Engineer: The target is a DUF1999 domain-containing protein from Deinococcus.

Target sequence: MTLFRYRQFSQPDFEVMQALDLAEQRRTAPEYDVLPEREQEARLSSSLAALRHYERSGHSFVAEGQDDHVRGYVLAQSVWQGDRPAVFVRALVLDDAQDEDMRRGLLRAVVKSAYDAAVYEVHLPVTPELHAAARAEEAHLTGQYAVIHLGTRAESAPGKKLRREG

Starting minibinder: GIKIKKDRIIFKGEEYPLIKIFDDEKKTVKIIVSGFPPKDPLELFQMFLKLVDVAMKYDEYIVNLEISKEKVEVEN

In silico complex, binder last:
């Protein structure tokens, strides 16, 4: 069991976050290294401009291991839909894709941050790797997309509610 | 002061008004896609991704994003 500390990130974290993103792309796309450089860049979520943007917009976090090294991150921000804000998860990246505790902890940090800001929906794309974390948050699945409803109102929400195991 | 720029964004072959409201004193910009009724939550997320691509062009600003089903009027 590895305990992680979750905190907002800043500019000293950028290099390690970019390294994590690159490693994730290489792991999930065997052809990555033979793509044109422009396509390689387009697949990364951690450009300098992107990290500056998420640093300023809140709801994004890194996970530090007990050795104080950044081991994963999540990028998220709020978007307004008229008078209703929602937090959208752009990316969630780990140094170890098998570390389910870190994945759940990063998503939980976003959920808590949204709730603390009085934002009651968190939207995420649900890849196979994210399904267990989305289930732990009891998300309503709408295909490859899920909404986590916070507070007392999830019972009538659209989509298939994922139930916790155990 | 406040400066308003009007532009367009293309999504699945359709054009939508893209309104940018700059507050140069606060270093903020609000970016609004106007009149965009998503068919489902996935389409909403896809428009969000396009707005993030626009937002990254303003890396000196705090960027606030809005996706509005209603037409947004900001003329002066």
């Amino acid at each position: 069991m590895t305990l992680f500390r979750y905190r907002q990130f800043s500019q000293p974290d950028f290099e390690v976050m970019q390294a994590l993103d690159l490693a994730e792309q290489r792991r999930t796309a065997p052809e990555y290294d033979v793509l044109p450089e422009r396509e390689q860049e387009a697949r990364l979520s951690s450009s300098l401009a992107a990290l500056r943007h998420y640093e300023r917009s809140g709801h994004s976090f890194v996970a530090e291991g007990q050795d104080d090294h950044v081991r994963g991150y999540v990028l998220a921000q709020s978007v307004w839909q008229g008078d209703r804000p929602a937090v959208f998860v752009r990316a969630l990246v780990l140094d170890d894709a098998q570390d389910e505790d870190m994945r759940r902890g990063l998503l939980r940090a976003v959920v808590k941050s949204a709730y603390d800001a009085a934002v009651y929906e968190v939207h995420l794309p649900v890849t196979p790797e994210l399904h267990a974390a989305a289930r732990a948050e009891e998300a309503h699945l709408t295909g490859q997309y899920a909404v986590i409803h916070l507070g007392t109102r999830a019972e009538s929400a659209p989509g298939k509610k994922l139930r916790r195991e155990g | 002061g406040i400066k308003i720029k009007k532009d367009r964004i293309i999504f699945k072959g359709e054009e939508y008004p893209l309104i940018k409201i700059f507050d140069d004193e606060k270093k903020t910009v609000k970016i609004i896609v106007s009149g965009f009724p998503p068919k489902d939550p996935l389409e909403l997320f896809q428009m969000f991704l396009k707005l993030v691509d626009v937002a990254m062009k303003y890396d000196e600003y705090i960027v606030n994003l809005e996706i509005s089903k209603e037409k947004v009027e900001v003329e002066n």

Analyst: All structures and binding outcomes here are computed predictions, not laboratory measurements.

Engineer: How does the first candidate fare, with D59E and E66I in the binder?

Analyst: It scores below the start. Glutamate at loop position 59 keeps the salt bridge to target R52 and the backbone hydrogen bond to R56, while strand position 66 still rests against target W80. Binder I67 even gains a backbone hydrogen bond with target G82, so the contacts don't explain the decline.

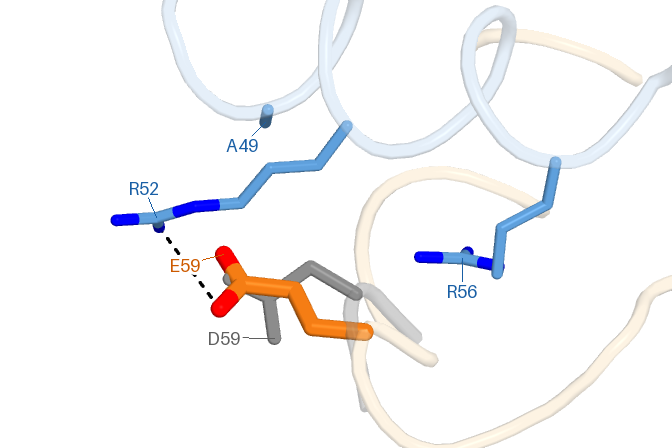
D59E beside target A49, R52 and R56, with the old side chain gray, the new one orange and target residues blue. Only one of the repeated predictions is pictured each time, with dashes for its possible hydrogen bonds; some don't hold up in repeat predictions, and the text doesn't count them.

Engineer: What about Y58E and E60R in that loop?

Analyst: The pair is predicted to be very damaging. Originally Y58 only grazes target R56 and E60 has no lasting partner, yet the edited binder cannot be placed reliably. These residues may help shape the loop.

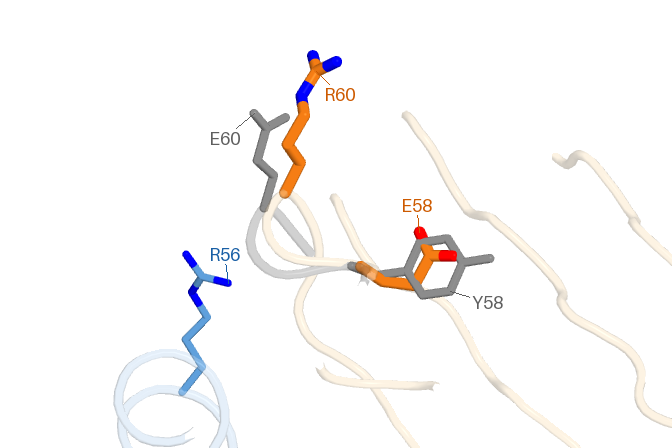
Y58E and E60R overlaid on the earlier pose, near target R56.

Engineer: And L42Y with M56S, in the binder's helix?

Analyst: The modelled interaction gets much weaker. Position 42 loses its faint touch on target Y145. Where methionine covers target A49 and A50, serine reaches only A49. A small polar group probably suits that nonpolar patch poorly, though either edit could be responsible.

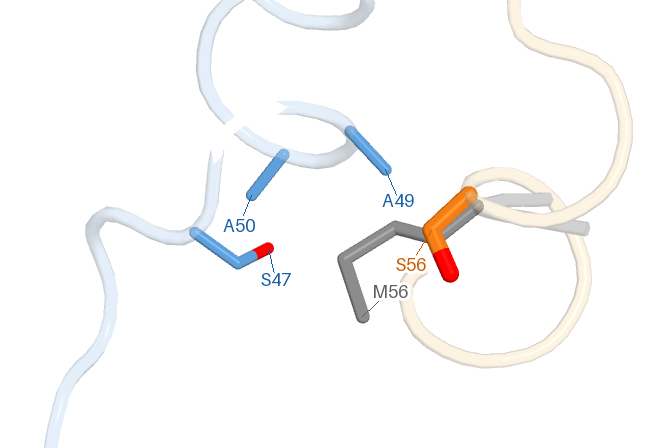
M56S with target S47, A49 and A50.

Engineer: What do V63Y and L65I do in the binder's fourth strand?

Analyst: They are computed to be strongly unfavorable. Beforehand, V63 brushes target H53, and L65 lies against target V79 while pairing its backbone with W80. Afterward, the binder's placement is uncertain. Tyrosine's bulk or isoleucine's branching near the backbone might fit badly.

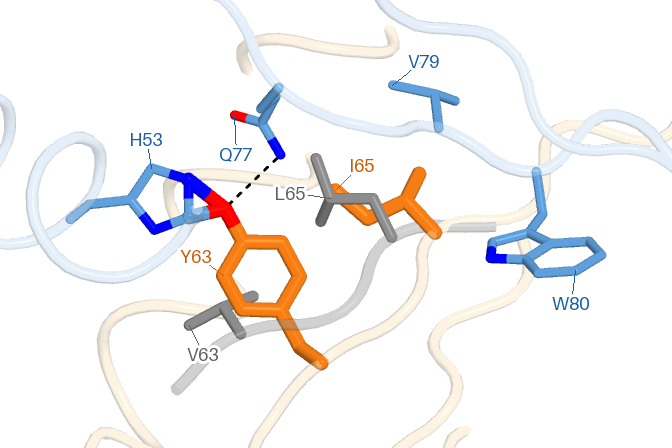
V63Y and L65I with target H53, Q77, V79 and W80.

Engineer: Suppose F45V accompanies D59E?

Analyst: That scores far below the start, with no dependable binding geometry. The helix residue F45 normally nestles among target F88, V89, P125 and Y145, a hydrophobic pocket that valine probably cannot fill. The effect of D59E, next to target R52, isn't separated out.

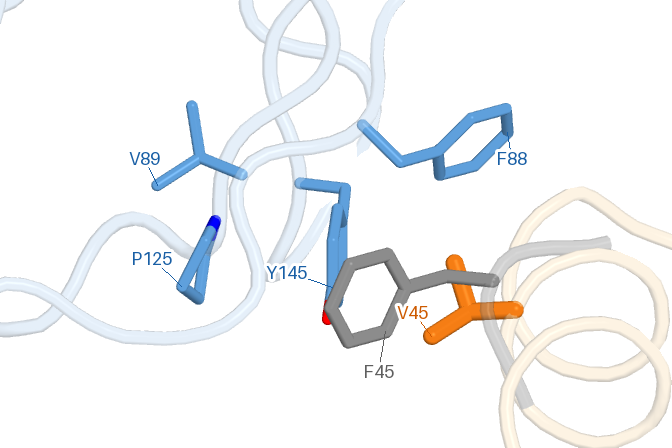
F45V among target F88, V89, P125 and Y145.

Engineer: What happens with M56L alone?

Analyst: It is predicted to be advantageous, and this candidate becomes the working design. Leucine keeps methionine's contacts with target A49 and A50 and adds H53, while binder F48 gains contact with target R90. A branched hydrophobic side chain seems to fit this target helix more snugly.

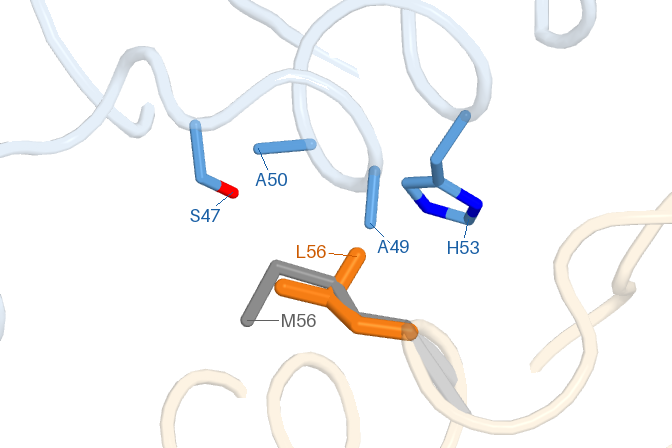
M56L with target S47, A49, A50 and H53.

Engineer: And K57L, one step along the binder's helix?

Analyst: It is predicted to be tolerated, scoring about level with the working design. Neither lysine nor leucine steadily engages the target, which may be why. Binder D59 picks up a contact with target A49, but the edit isn't kept.

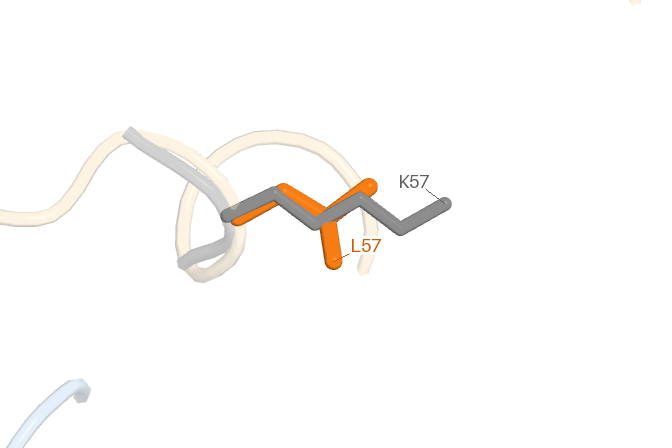
K57L, with no target residue near enough to draw.

Engineer: How about L65V and I67M in the fourth strand?

Analyst: The modelled interaction gets weaker. Both positions still touch target V79 and form backbone hydrogen bonds with W80, but binder F45 loses contact with target V89. Reshaping the strand's side chains may shift how the helix sits.

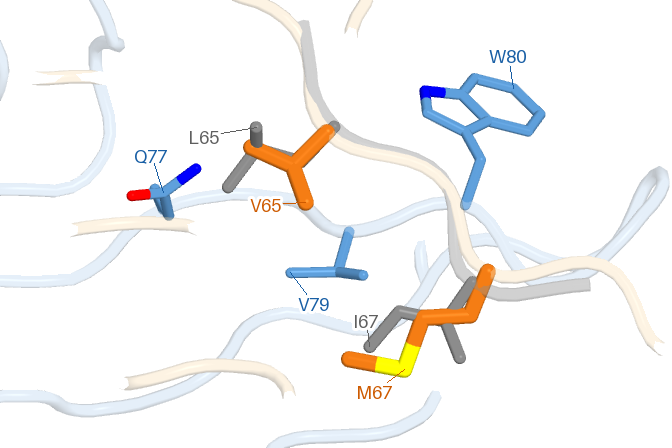
L65V and I67M beside target Q77, V79 and W80.

Engineer: What does F45D do?

Analyst: It is computed to be highly unfavorable, and no clear bound arrangement emerges. Aspartate removes the ring that meets target F88, V89, P125 and Y145, and burying a charge there is probably costly.

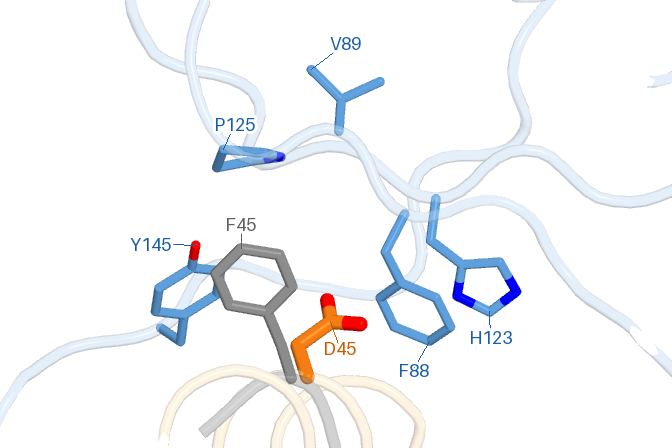
F45D with target F88, V89, H123, P125 and Y145.

Engineer: And the strand edits N64T and L65G?

Analyst: They score far below the working design and leave the docking unresolved. N64 has no consistent target contact to lose. Glycine at 65 removes the side chain lying on target V79 and may loosen the backbone that pairs with W80, making it the likelier cause.

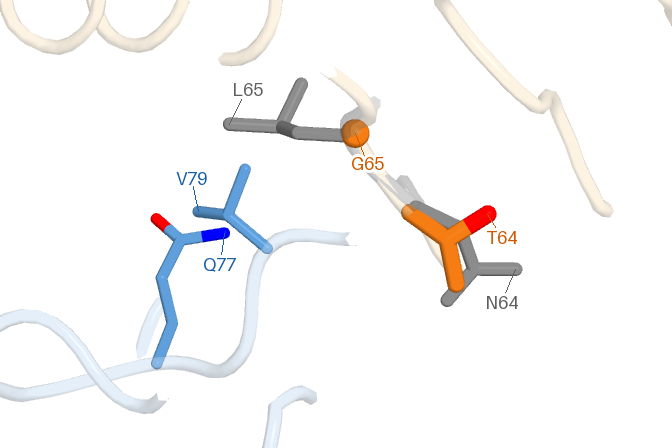
N64T and L65G overlaid on the earlier pose, with target Q77 and V79.

Engineer: What if neighboring helix residues trade places, as L44F and F45L?

Analyst: The swap is predicted to be severely damaging. In the working design, L44 meets target Q81 and F88, and F45 occupies the pocket by target P125. Once they are exchanged, the binder has no trustworthy placement. The composition is unchanged, so the location of each shape appears to matter.

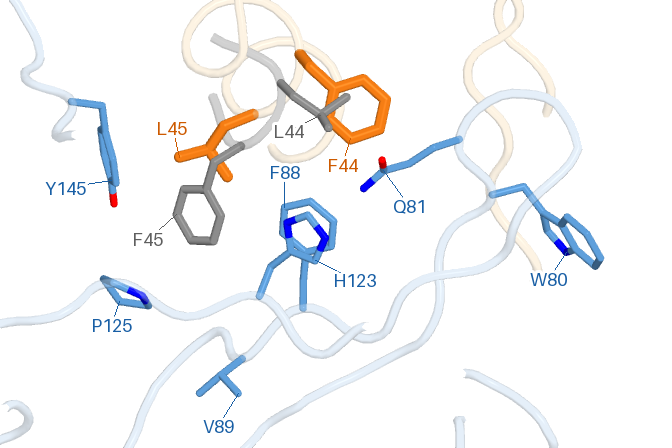
L44F and F45L with target residues including Q81, F88, P125 and Y145.

Engineer: How does P41M fare, early in that helix?

Analyst: It scores far below the working design. Proline sits against target Y145, whereas with methionine the complex is poorly defined. Proline's compact, rigid ring may set up the helix in a way a long, flexible chain cannot.

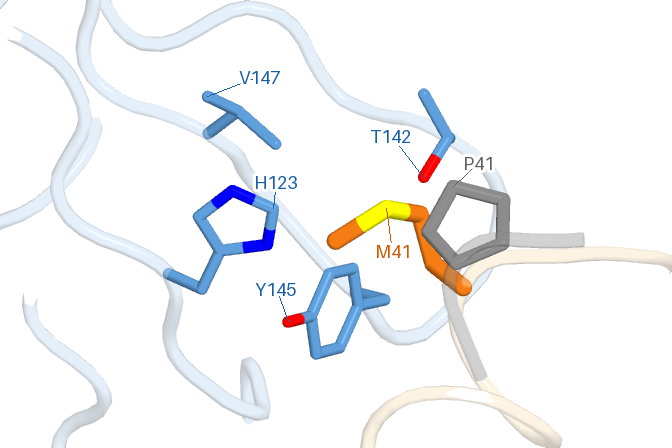
P41M overlaid on the earlier pose, near target H123, T142, Y145 and V147.

Engineer: What about L65A by itself?

Analyst: The modelled interaction gets much weaker. Alanine retains both the contact with target V79 and the backbone pairing with W80. It presumably buries less surface than leucine, although the partners are unchanged.

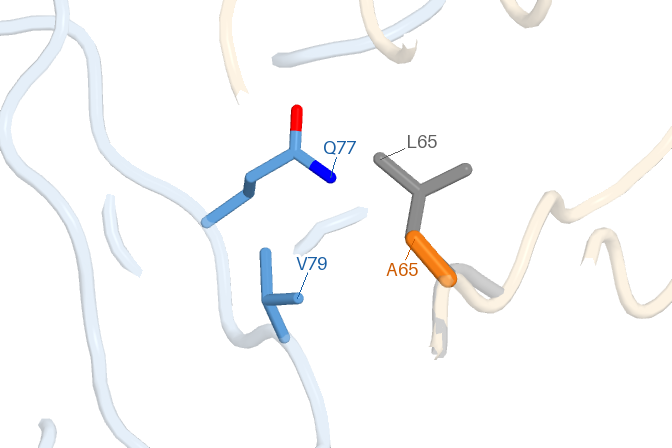
L65A beside target Q77 and V79.

Engineer: And L65S?

Analyst: It is computed to be unfavorable, though less so than alanine. The links to target V79 and W80 persist, while binder F45 loses target V89 and binder D59 gains target A49. Leucine's shape seems preferred, but the contacts don't explain why serine outdoes alanine.

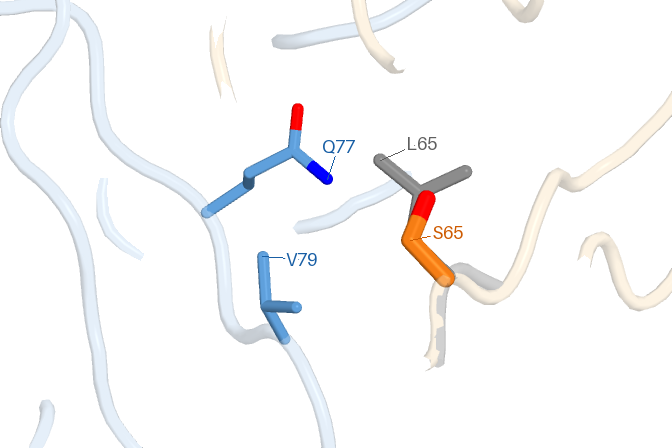
L65S beside target Q77 and V79.

Engineer: What comes of K20L, in the second strand, together with F45Y?

Analyst: This candidate scores above the working design, and both edits carry forward. Position 20 has no stable target contact before or after. Y45 keeps a ring against target F88 and P125, gives up target Y145, and hydrogen bonds to the backbone of V89 in place of a packing contact. Binder D59, V63 and L65 gain contacts with target A49, H53 and Q77 respectively, while binder Y61 loses its backbone hydrogen bond to target R56. The new hydroxyl plausibly helps, but its effect isn't isolated.

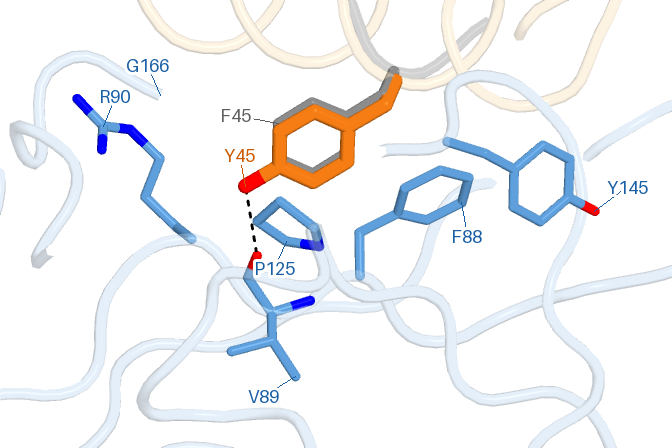
F45Y with target residues including F88, V89, P125 and Y145.

Engineer: And F48Y in the helix with I62D in the fourth strand?

Analyst: The modelled interaction gets stronger, so both join the working design. Y48 preserves the ring's contacts with target Q77, V79, F88 and R90 and adds hydrogen bonds to target Y54 and Q77. Position 62 only skims target R56 either way. Binder Y61 regains its bond to R56, and binder L65 loses target Q77. Tyrosine seems suited to a hydrophobic site with a polar rim, though D62 may also contribute.

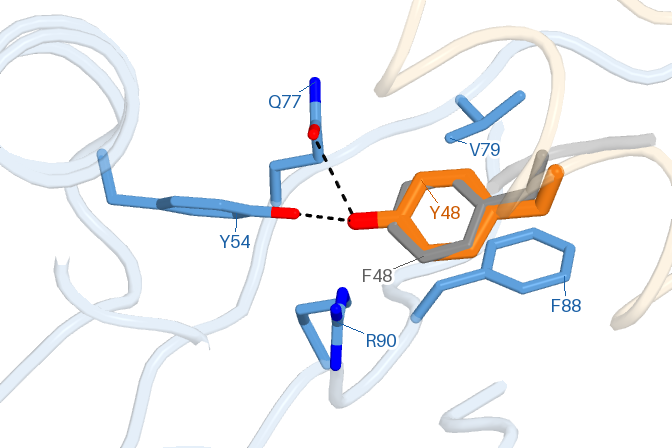
F48Y among target Y54, Q77, V79, F88 and R90.

Engineer: What does the loop edit Y61Q do?

Analyst: It is predicted to be very damaging, leaving the binder's position in doubt. Y61 makes a backbone hydrogen bond to target R56, which glutamine could in principle retain. That contact doesn't explain the result, so perhaps the ring supports the loop itself.

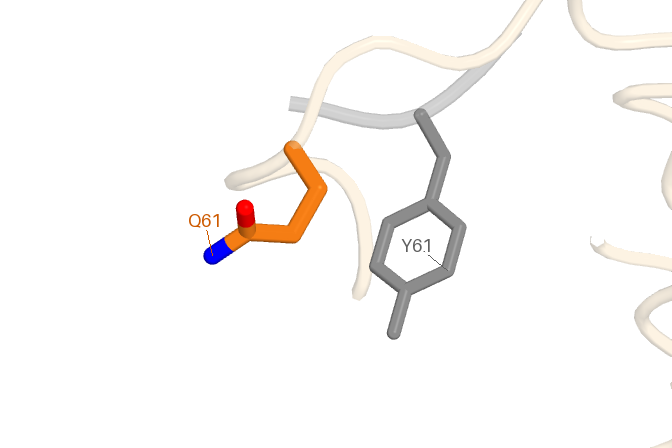
Y61Q overlaid on the earlier pose, with no target residue near enough to draw.

Engineer: How about L42G and Y45K in the helix?

Analyst: They score far below the working design. L42 by now rests on target Y145, and glycine loses that contact. K45 touches and hydrogen bonds to Y145 but abandons target F88, P125 and the V89 backbone. Vacating the pocket probably hurts, and glycine may also destabilize the helix.

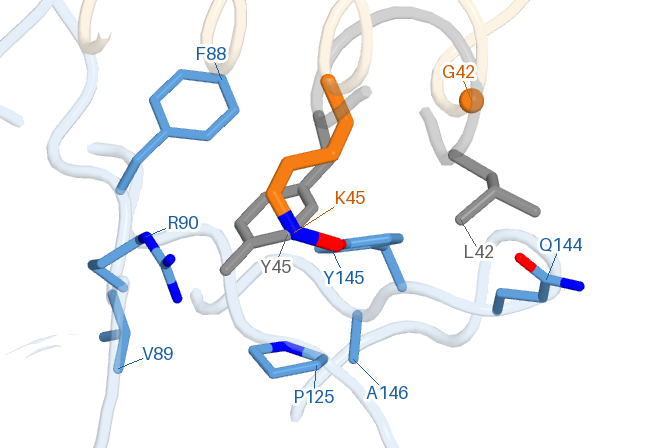
L42G and Y45K with target residues including F88, V89, P125 and Y145.

Engineer: Which design is best overall?

Analyst: The one carrying K20L, F45Y, F48Y, M56L and I62D. It scores far above the start, and its interface is predicted with confidence.

Final sequence: GIKIKKDRIIFKGEEYPLILIFDDEKKTVKIIVSGFPPKDPLELYQMYLKLVDVALKYDEYDVNLEISKEKVEVEN

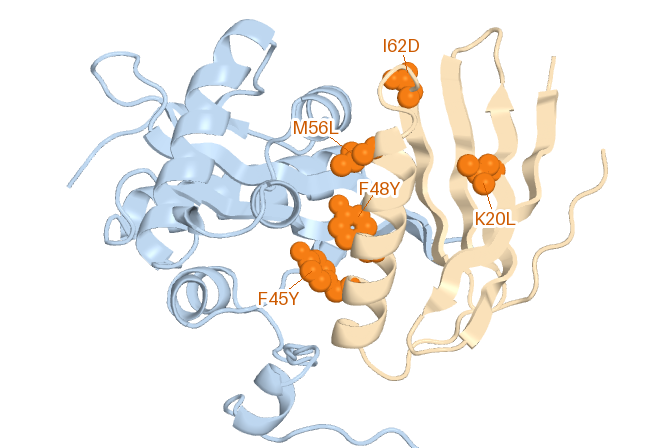
The final complex, with the target pale blue, the binder pale orange and side chains that differ from the start as orange spheres.

Engineer: What does this target want from a binder?

Analyst: The predictions favor a helix with aromatic rings at 45 and 48, around target F88. Tyrosines there also supply hydrogen bonds, to the target's V89 backbone and to Y54 and Q77, although each arrives alongside another edit. Leucine at 56, against target A49, A50 and H53, is the one gain traceable to a single edit. Binder P41, L42, L44 and L49 complete this nonpolar face.

They also favor a strand whose backbone pairs with target W80, with binder L65 and I67 covering target V79. In the binder's loop, the best design keeps D59 for a salt bridge to target R52, along with Y58, E60 and Y61.

The predictions argue against nonaromatic residues at 45, a small polar residue at 56, and replacing P41, Y61 or L65, though some of that evidence comes from paired edits. As position 65 shows, a side chain can keep the same partners and still give much weaker predicted binding.